The starting design was a 114-residue nanobody (VHH) set against a largely helical face of its target, a core-binding (CB) domain-containing protein from Lachnospiraceae. Nothing here was measured experimentally: all structures and binding effects are computational predictions.

Target sequence: MDDLLITDSSVKKLTVNTLFERYMATKNIKERTKKNYIRMWDYRIRNTLGNIRVVDFKTSHVRTFFSALSDEGLAHSTIKGLYGLLNPSFELAVEDGIIRKNPVTGTLGDYGAPAKEKEALILEQ

Starting binder sequence: QVQLQESGGGLVQAGGSLRLSCAASGSTRPLRFAGWYRQAPGKQREFVAISIGSLTLDAGSVKGRFTISRDNAKNTVYLQMNSLEPEDTAVYYCNVSYRGNQYWGQGTQVTVSA

Backbone model:
Amino acid sequence: MDDLLITDSSVKKLTVNTLFERYMATKNIKERTKKNYIRMWDYRIRNTLGNIRVVDFKTSHVRTFFSALSDEGLAHSTIKGLYGLLNPSFELAVEDGIIRKNPVTGTLGDYGAPAKEKEALILEQ
Amino acid sequence: QVQLQESGGGLVQAGGSLRLSCAASGSTRPLRFAGWYRQAPGKQREFVAISIGSLTLDAGSVKGRFTISRDNAKNTVYLQMNSLEPEDTAVYYCNVSYRGNQYWGQGTQVTVSA
């Protein structure tokens, strides 16, 4: 019995970053793959959406984030990769009873630049 | 290359206010990701506030006392700090994401005396 996952105080303080760490801990995947996912998260999400508390997180936060990435020229495939980390992390929060509905599901849309031109601009750094 | 210059820090008594500024140079487009972090001696750098497009958020520890804003014409990000407490004493860093890179300023010291 694992009653330590949910308390009223700890649930209110849980951040998106901590939720992702919990999600990664549940995955039975190769260490190289886990490290790559963590690197993607650290590069784009940890200092942005990652700071938001899960109970305060809204679908509009995700749409604004993806829109901003698209405006800066990120490729759709990169944004899709970030969605692939955010969505299942929040599904874990639903499964654990922290929130009632996954605010990330369905937010991917058509965000992102055409891959070759916009991805090259990002890599020029 | 984006370069960031913070200013507006200093010594202030508890209950006072400061406005930090972070001027960005070297970008040709408006910044869409900007934030403020702080680091007290012996502590890890912690999130203070972030602006993502039209979205603004602050940390619970500064709830309602600090307001991030941007002036896109001046390429400048601000942190208005009200009701300052000694626990707010730290070096404050501006952070900007631009074209997939993270940029950090050199930091500005804020010291709040009792």

Numbering runs sequentially along each chain, not by an antibody scheme. In the binder's CDR1, F33 lay against target T48, F65, A68, L69 and E72, and R32 formed a salt bridge with target D71. CDR2 laid I50, I52, L55 and L57 across target T48, I52, H61, T64 and F65. Framework Y37 and F47 met target N47 and N51, while R99 in CDR3 made a backbone hydrogen bond to target E72. Each step was compared with the reference, meaning the best design so far.

## Step 1: I50Q and G100P

Binder I50 rested on target T48, and G100 grazed target Y43, R44 and E72. In the model, I50Q with G100P appeared detrimental to binding and was dropped.

Q50 hydrogen-bonded to target N51, and P100 gained packing and a backbone hydrogen bond with target Y43. These gains may not have repaid the lost T48 contact or a stiffer CDR3.

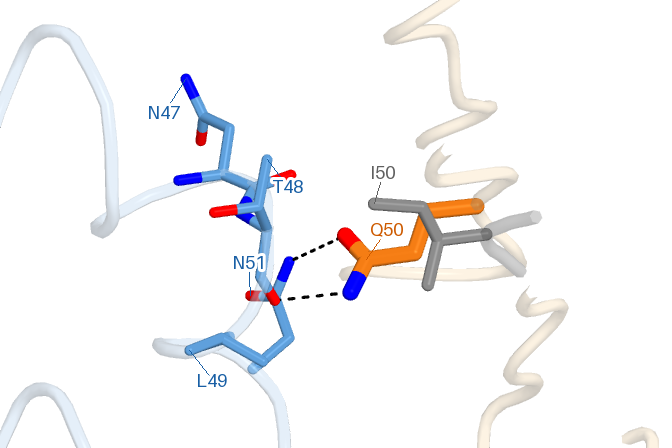
I50Q near target N47, T48, L49 and N51, with the old side chain gray, the new one orange and target residues blue. These views use one predicted model apiece and draw its polar contacts as dashes; only those that persist from model to model count as bonds in the text.

## Step 2: I50A and G100A

The same binder residues, I50 on target T48 and G100 near target Y43, became alanines. The predicted effect on binding was strongly unfavorable.

No reliable pose emerged, so contacts could not explain the loss or assign it to either mutation.

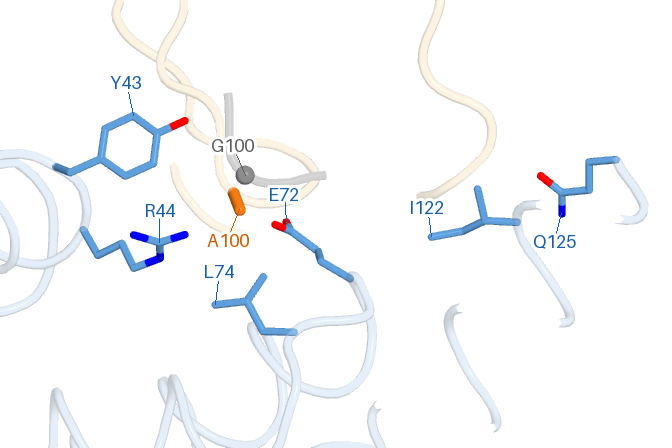
G100A with target Y43, R44, E72 and L74.

## Step 3: I52Y and N101R

Binder I52 sat against target T48, T64 and F65, while N101 only brushed target Q125. The I52Y/N101R variant was predicted to be a much weaker binder than the reference.

It could not be placed on the target with confidence. Tyrosine may have been too bulky, though the arginine could also have been responsible.

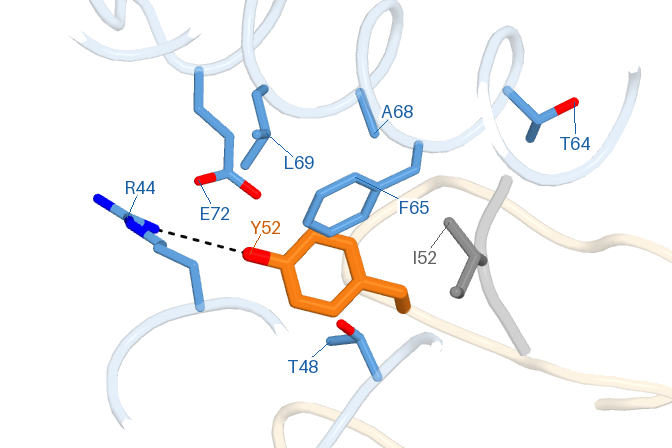
I52Y with target T48, T64, F65 and their neighbors.

## Step 4: R29F and N101D

Binder R29 in CDR1 and N101 in CDR3 had only marginal contact, with target D71 and Q125 respectively. R29F with N101D appeared beneficial to predicted binding, and this design became the reference.

F29 found no lasting partner, D101 skimmed target Y43, and binder R32 lost its salt bridge. The contacts did not explain the gain.

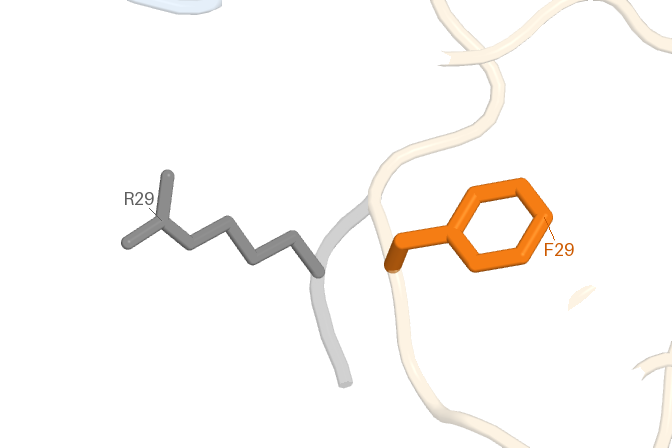
R29F, with the old binder laid onto the new pose and no target residue close enough to draw.

## Step 5: I50T and R99E

Binder I50 touched target T48, and R99 was hydrogen-bonded to target E72. Together, I50T and R99E had essentially no computed effect and were not kept.

T50 lightly touched target N47 and T48, and E99 made a backbone hydrogen bond to target Y43. Binder I52 also reached target L49, so gains may have offset losses.

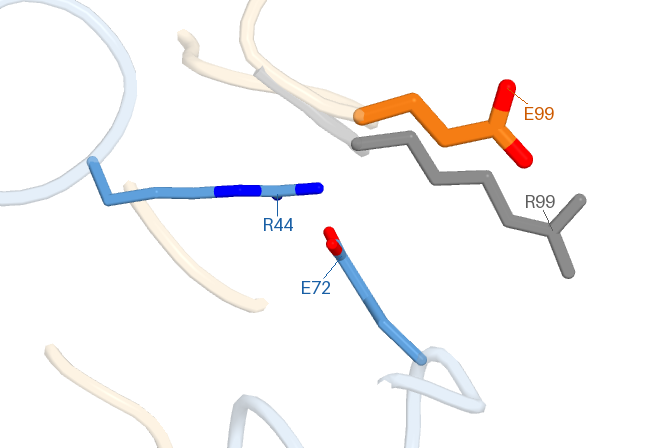
R99E with target R44 and E72.

## Step 6: Q102F

Binder Q102 in CDR3 lay against target N47 and hydrogen-bonded to it. The Q102F variant was modelled as a far weaker binder than the reference.

F102 leaned on target T48 instead, and binder R99 lost its backbone bond to target E72. New contacts elsewhere, including a restored salt bridge from binder R32, did not compensate. A phenyl ring cannot replace an amide's hydrogen bond, which suggested that target N47 needed a polar partner here.

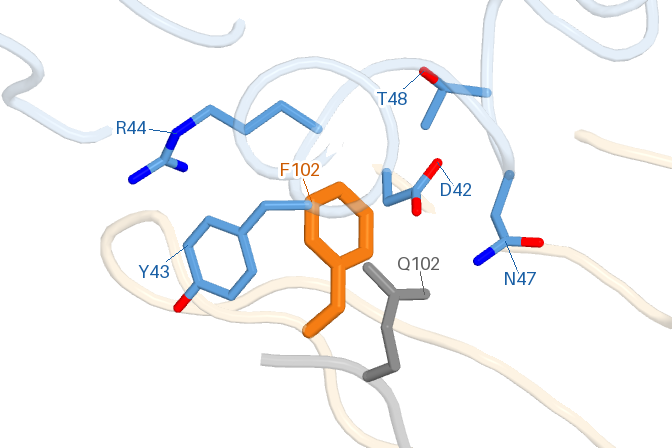
Q102F with target D42, Y43, R44, N47 and T48.

## Step 7: S97N and G100V

In CDR3, binder S97 sat loosely by target N47, T48 and E72, and G100 by target Y43 and R44. S97N with G100V appeared detrimental to modelled binding.

N97 made only glancing contacts. V100 settled against target Y43, but binder Q102 lost its packing with target N47, perhaps because a branched residue in place of glycine reshaped the loop.

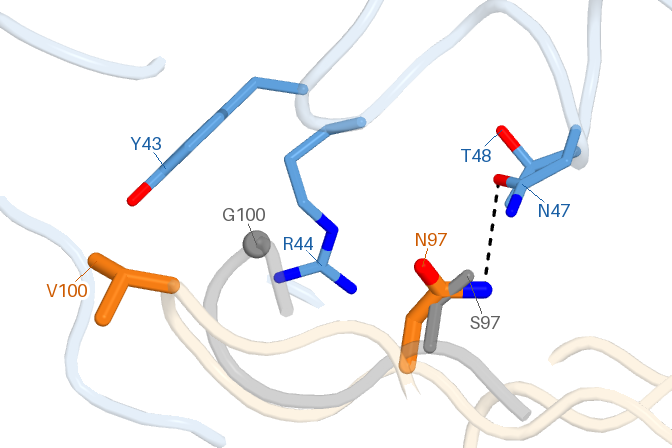
S97N and G100V with target Y43, R44, N47 and T48.

## Step 8: I52V and N95L

Binder I52 spanned target T48 and F65, and N95 in CDR3 just reached target N47. The prediction for I52V with N95L was strongly unfavorable.

Binder L95 and W104 both pressed on target N47, while V52 met target T64 instead of T48 and F65. The shorter side chain may have filled this hydrophobic patch less well, but its effect was not isolated.

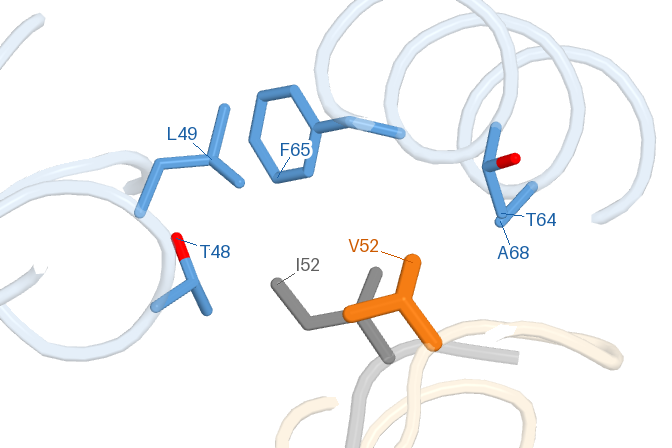
I52V with target T48, L49, T64, F65 and A68.

## Step 9: I52V and G100N

Binder I52, on target T48 and F65, was shortened again, this time with a mutation at G100, which skirted target Y43 and R44. This variant was expected to bind much more weakly than the reference.

V52 kept target F65 but lost T48, and N100 added no firm contact. The shared valine was a plausible cause of both large losses, although it was never tried alone.

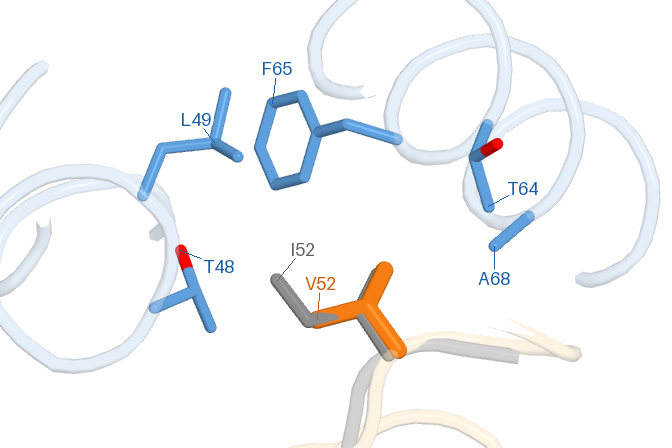
I52V beside target T48, L49, T64, F65 and A68.

## Step 10: F33L and R99K

Binder F33 covered target T48, F65, A68, L69 and E72, and R99 hydrogen-bonded to that same E72. F33L with R99K appeared harmful to computed binding.

K99 retained a backbone bond to target E72. L33 held target F65, A68 and L69, but both it and binder I52 lost target T48. Poorer coverage of that threonine was a possible cause.

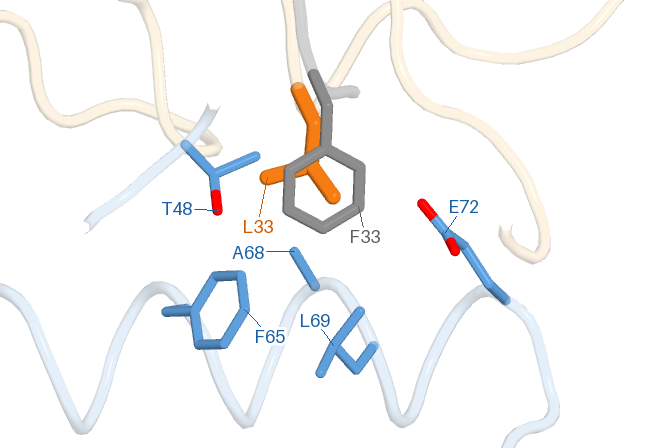
F33L with target T48, F65, A68, L69 and E72.

## Step 11: L55V and S97G

Binder L55 lay on target H61 and T64, while S97 grazed target N47, T48 and E72. The modelled effect of L55V with S97G was highly unfavorable.

The pose shifted, bringing V55 onto target A68 and leaving G97 with faint contact to target N47. Binder Y37 and Q102 both lost hydrogen bonds to N47. The smaller residues may have let the binder slip from its seat.

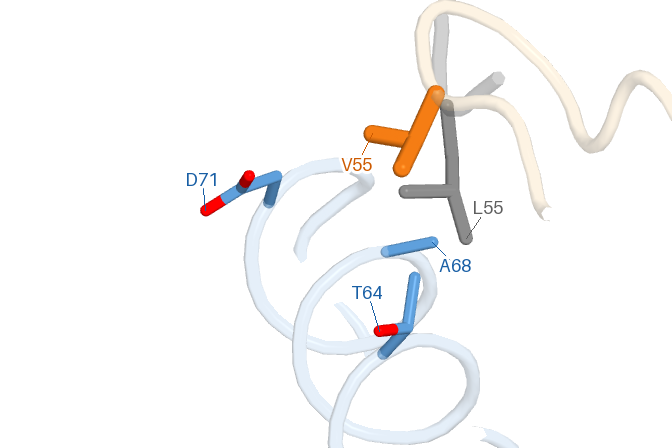
L55V with target T64, A68 and D71, the old binder laid onto the new pose.

## Step 12: L57F and Y98F

Binder L57 contacted target I52 and H61, and Y98 in CDR3 rested on target E72. The L57F/Y98F variant was predicted to bind about as well as the reference and was not adopted.

Both phenylalanines kept their predecessors' partners, suggesting that neither a plain ring at 57 nor the hydroxyl at 98 mattered much.

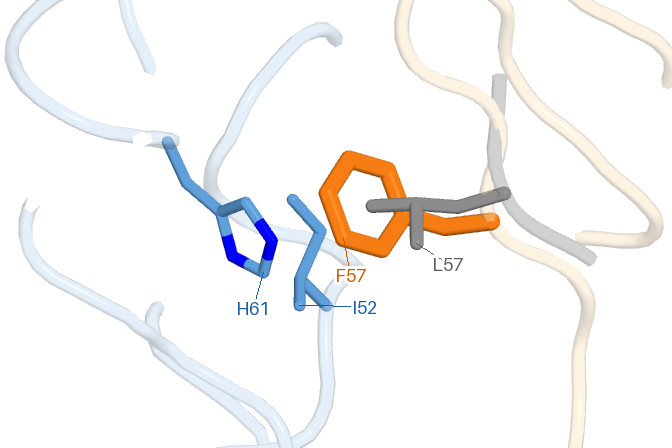
L57F with target I52 and H61.

## Step 13: L57Y

Binder L57, still against target I52 and H61, was the only residue changed. L57Y appeared beneficial to predicted binding and entered the reference.

Y57 packed against target I52 and D56, and hydrogen-bonded to both D56 and the backbone of target R53. Since the phenylalanine variant had brought no gain, the hydroxyl probably made the difference: tyrosine could cover a hydrophobic residue while reaching the polar groups beyond it.

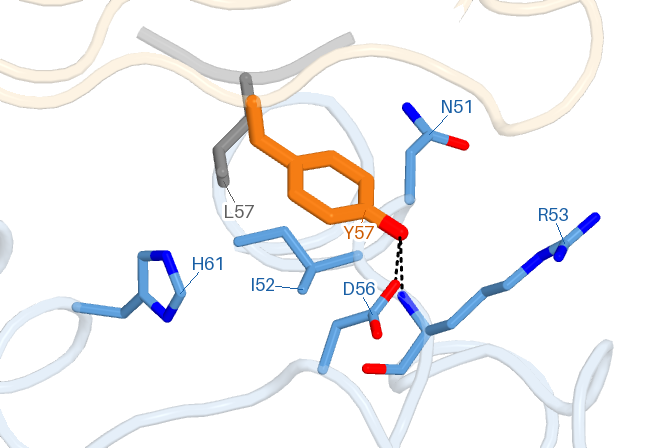
L57Y with target N51, I52, R53, D56 and H61.

## Step 14: F33I, S54D, D58Y and S97L

Binder F33 covered target T48, F65, A68, L69 and E72, while S97 only skimmed target N47, T48 and E72. In CDR2, S54 brushed target T64 and D58 had no stable partner. The computed effect was favorable, and all four mutations were carried forward.

I33 kept the old contacts except E72, and L97 packed against target R44, T48 and F65. Binder D54 and Y58 made no lasting contact. Binder R32 regained its salt bridge, and Y37 its bond to the target N47 backbone. Leucine plausibly filled space that serine had left empty, but no single mutation could be credited.

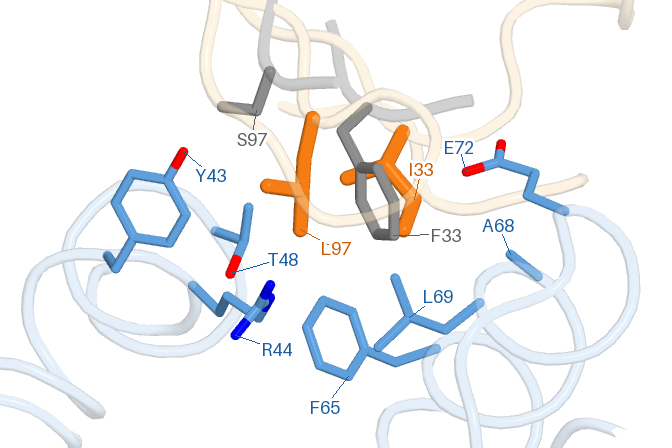
F33I and S97L with target R44, T48, F65, A68, L69 and their neighbors.

## Step 15: I33M and N95I

Binder I33 sat on target T48, F65, A68 and L69, and N95 lightly touched target N47. The I33M/N95I variant was a weaker predicted binder than the reference.

I95 packed against target N47, but M33 lost target T48 and binder L97 lost target R44. As with leucine at 33, less contact with T48 may have contributed, as might a hydrophobic residue beside polar N47.

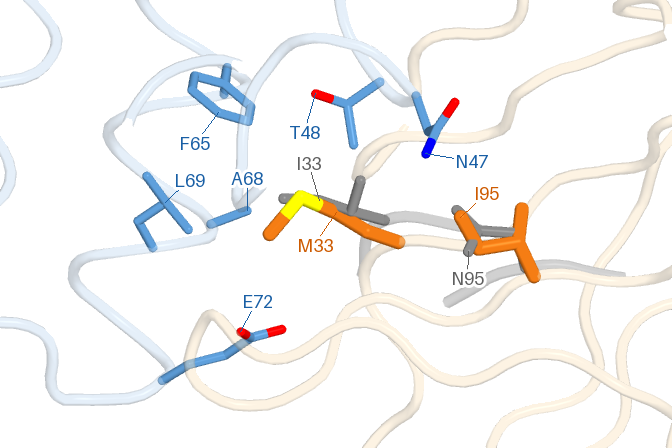
I33M and N95I with target N47, T48, F65, A68, L69 and E72.

## Step 16: R32H

Binder R32 leaned on target A68 and formed a salt bridge with target D71. R32H appeared inconsequential for modelled binding, so arginine stayed.

H32 kept the A68 contact without the salt bridge. That charge pair was probably worth little, as is common on protein surfaces.

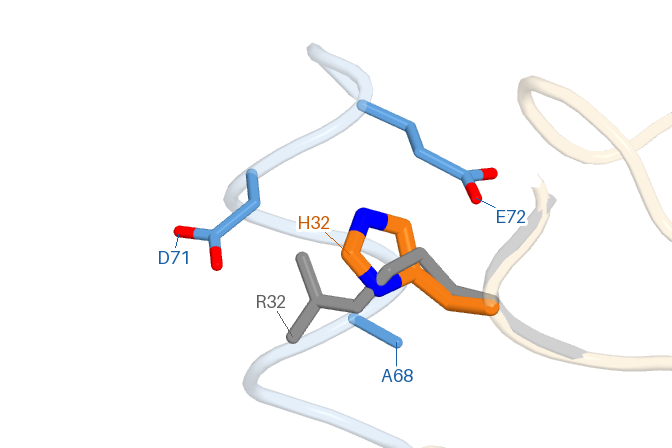
R32H with target A68, D71 and E72.

## Step 17: I33G and D101S

Binder I33 covered target T48, F65, A68 and L69, and D101 by now hydrogen-bonded to target Y43. The prediction for I33G with D101S was unfavorable.

Neither new residue held a steady contact. Removing both hydrophobic packing and a hydrogen bond likely caused the loss, in unknown proportions.

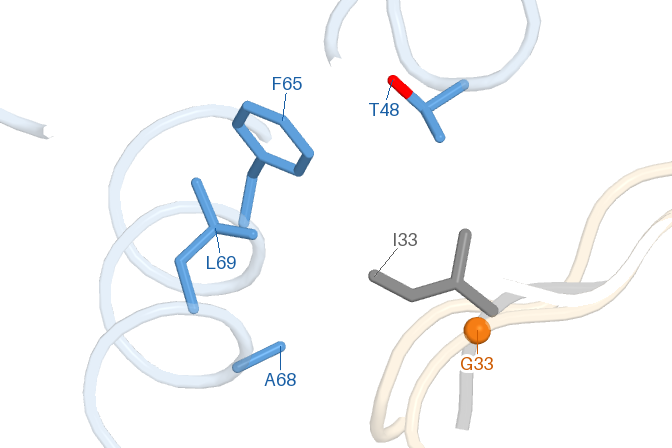
I33G with target T48, F65, A68 and L69.

## Step 18: Y57M and G100D

Binder Y57 engaged target I52, R53 and D56, and G100 made a backbone hydrogen bond to target R44. The Y57M/G100D variant was computed to be a far weaker binder than the reference.

M57 touched target I52 and H61 without tyrosine's hydrogen bonds. D100 formed a salt bridge with target R44, but binder L97 came away from target T48 and F65. The new charge pair apparently could not offset those losses.

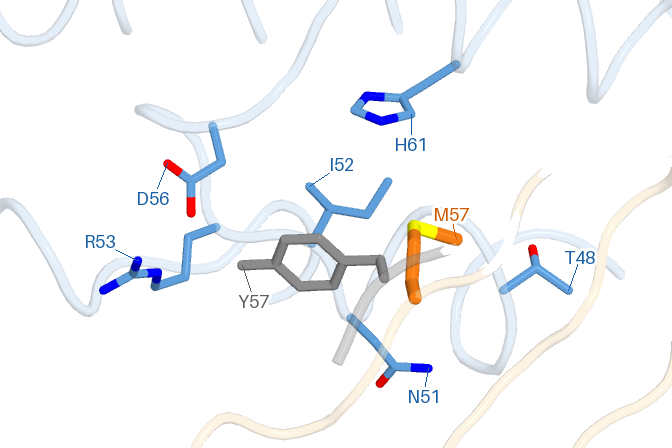
Y57M with target I52, R53, D56, H61 and their neighbors.

## The resulting design

The best design came from step 14 and carried R29F, F33I, S54D, L57Y, D58Y, S97L and N101D. It was predicted to bind far better than the start, with a confidently modelled interface.

Final binder sequence: QVQLQESGGGLVQAGGSLRLSCAASGSTFPLRIAGWYRQAPGKQREFVAISIGDLTYYAGSVKGRFTISRDNAKNTVYLQMNSLEPEDTAVYYCNVLYRGDQYWGQGTQVTVSA

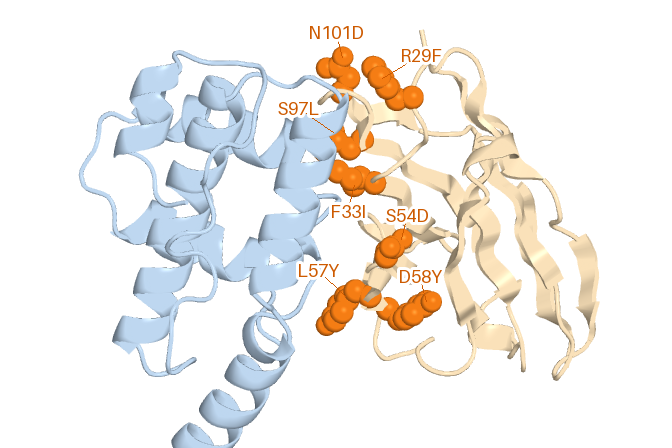
The whole final complex, with the target pale blue, the binder pale orange and side chains that differ from the start as orange spheres.

## What the target wanted

The predictions favored hydrophobic cover over target T48, T64, F65, A68 and L69, supplied by binder I33, I50, I52 and L97, with L55 extending it to target S60 and H61. Around that patch they favored hydrogen-bonding side chains: binder Y57 for target R53 and D56, binder Q102 for target N47, and framework Y37 for target N47 and N51. Single mutations gave the clearest support to Y57 and Q102, whereas the salt bridge from binder R32 seemed dispensable.

They disfavored phenylalanine at binder 102 and residues at 33 that lost target T48. Every variant that replaced binder I52, L55, N95 or G100 also fared worse, so those residues looked best left alone, although each was only ever changed alongside another mutation.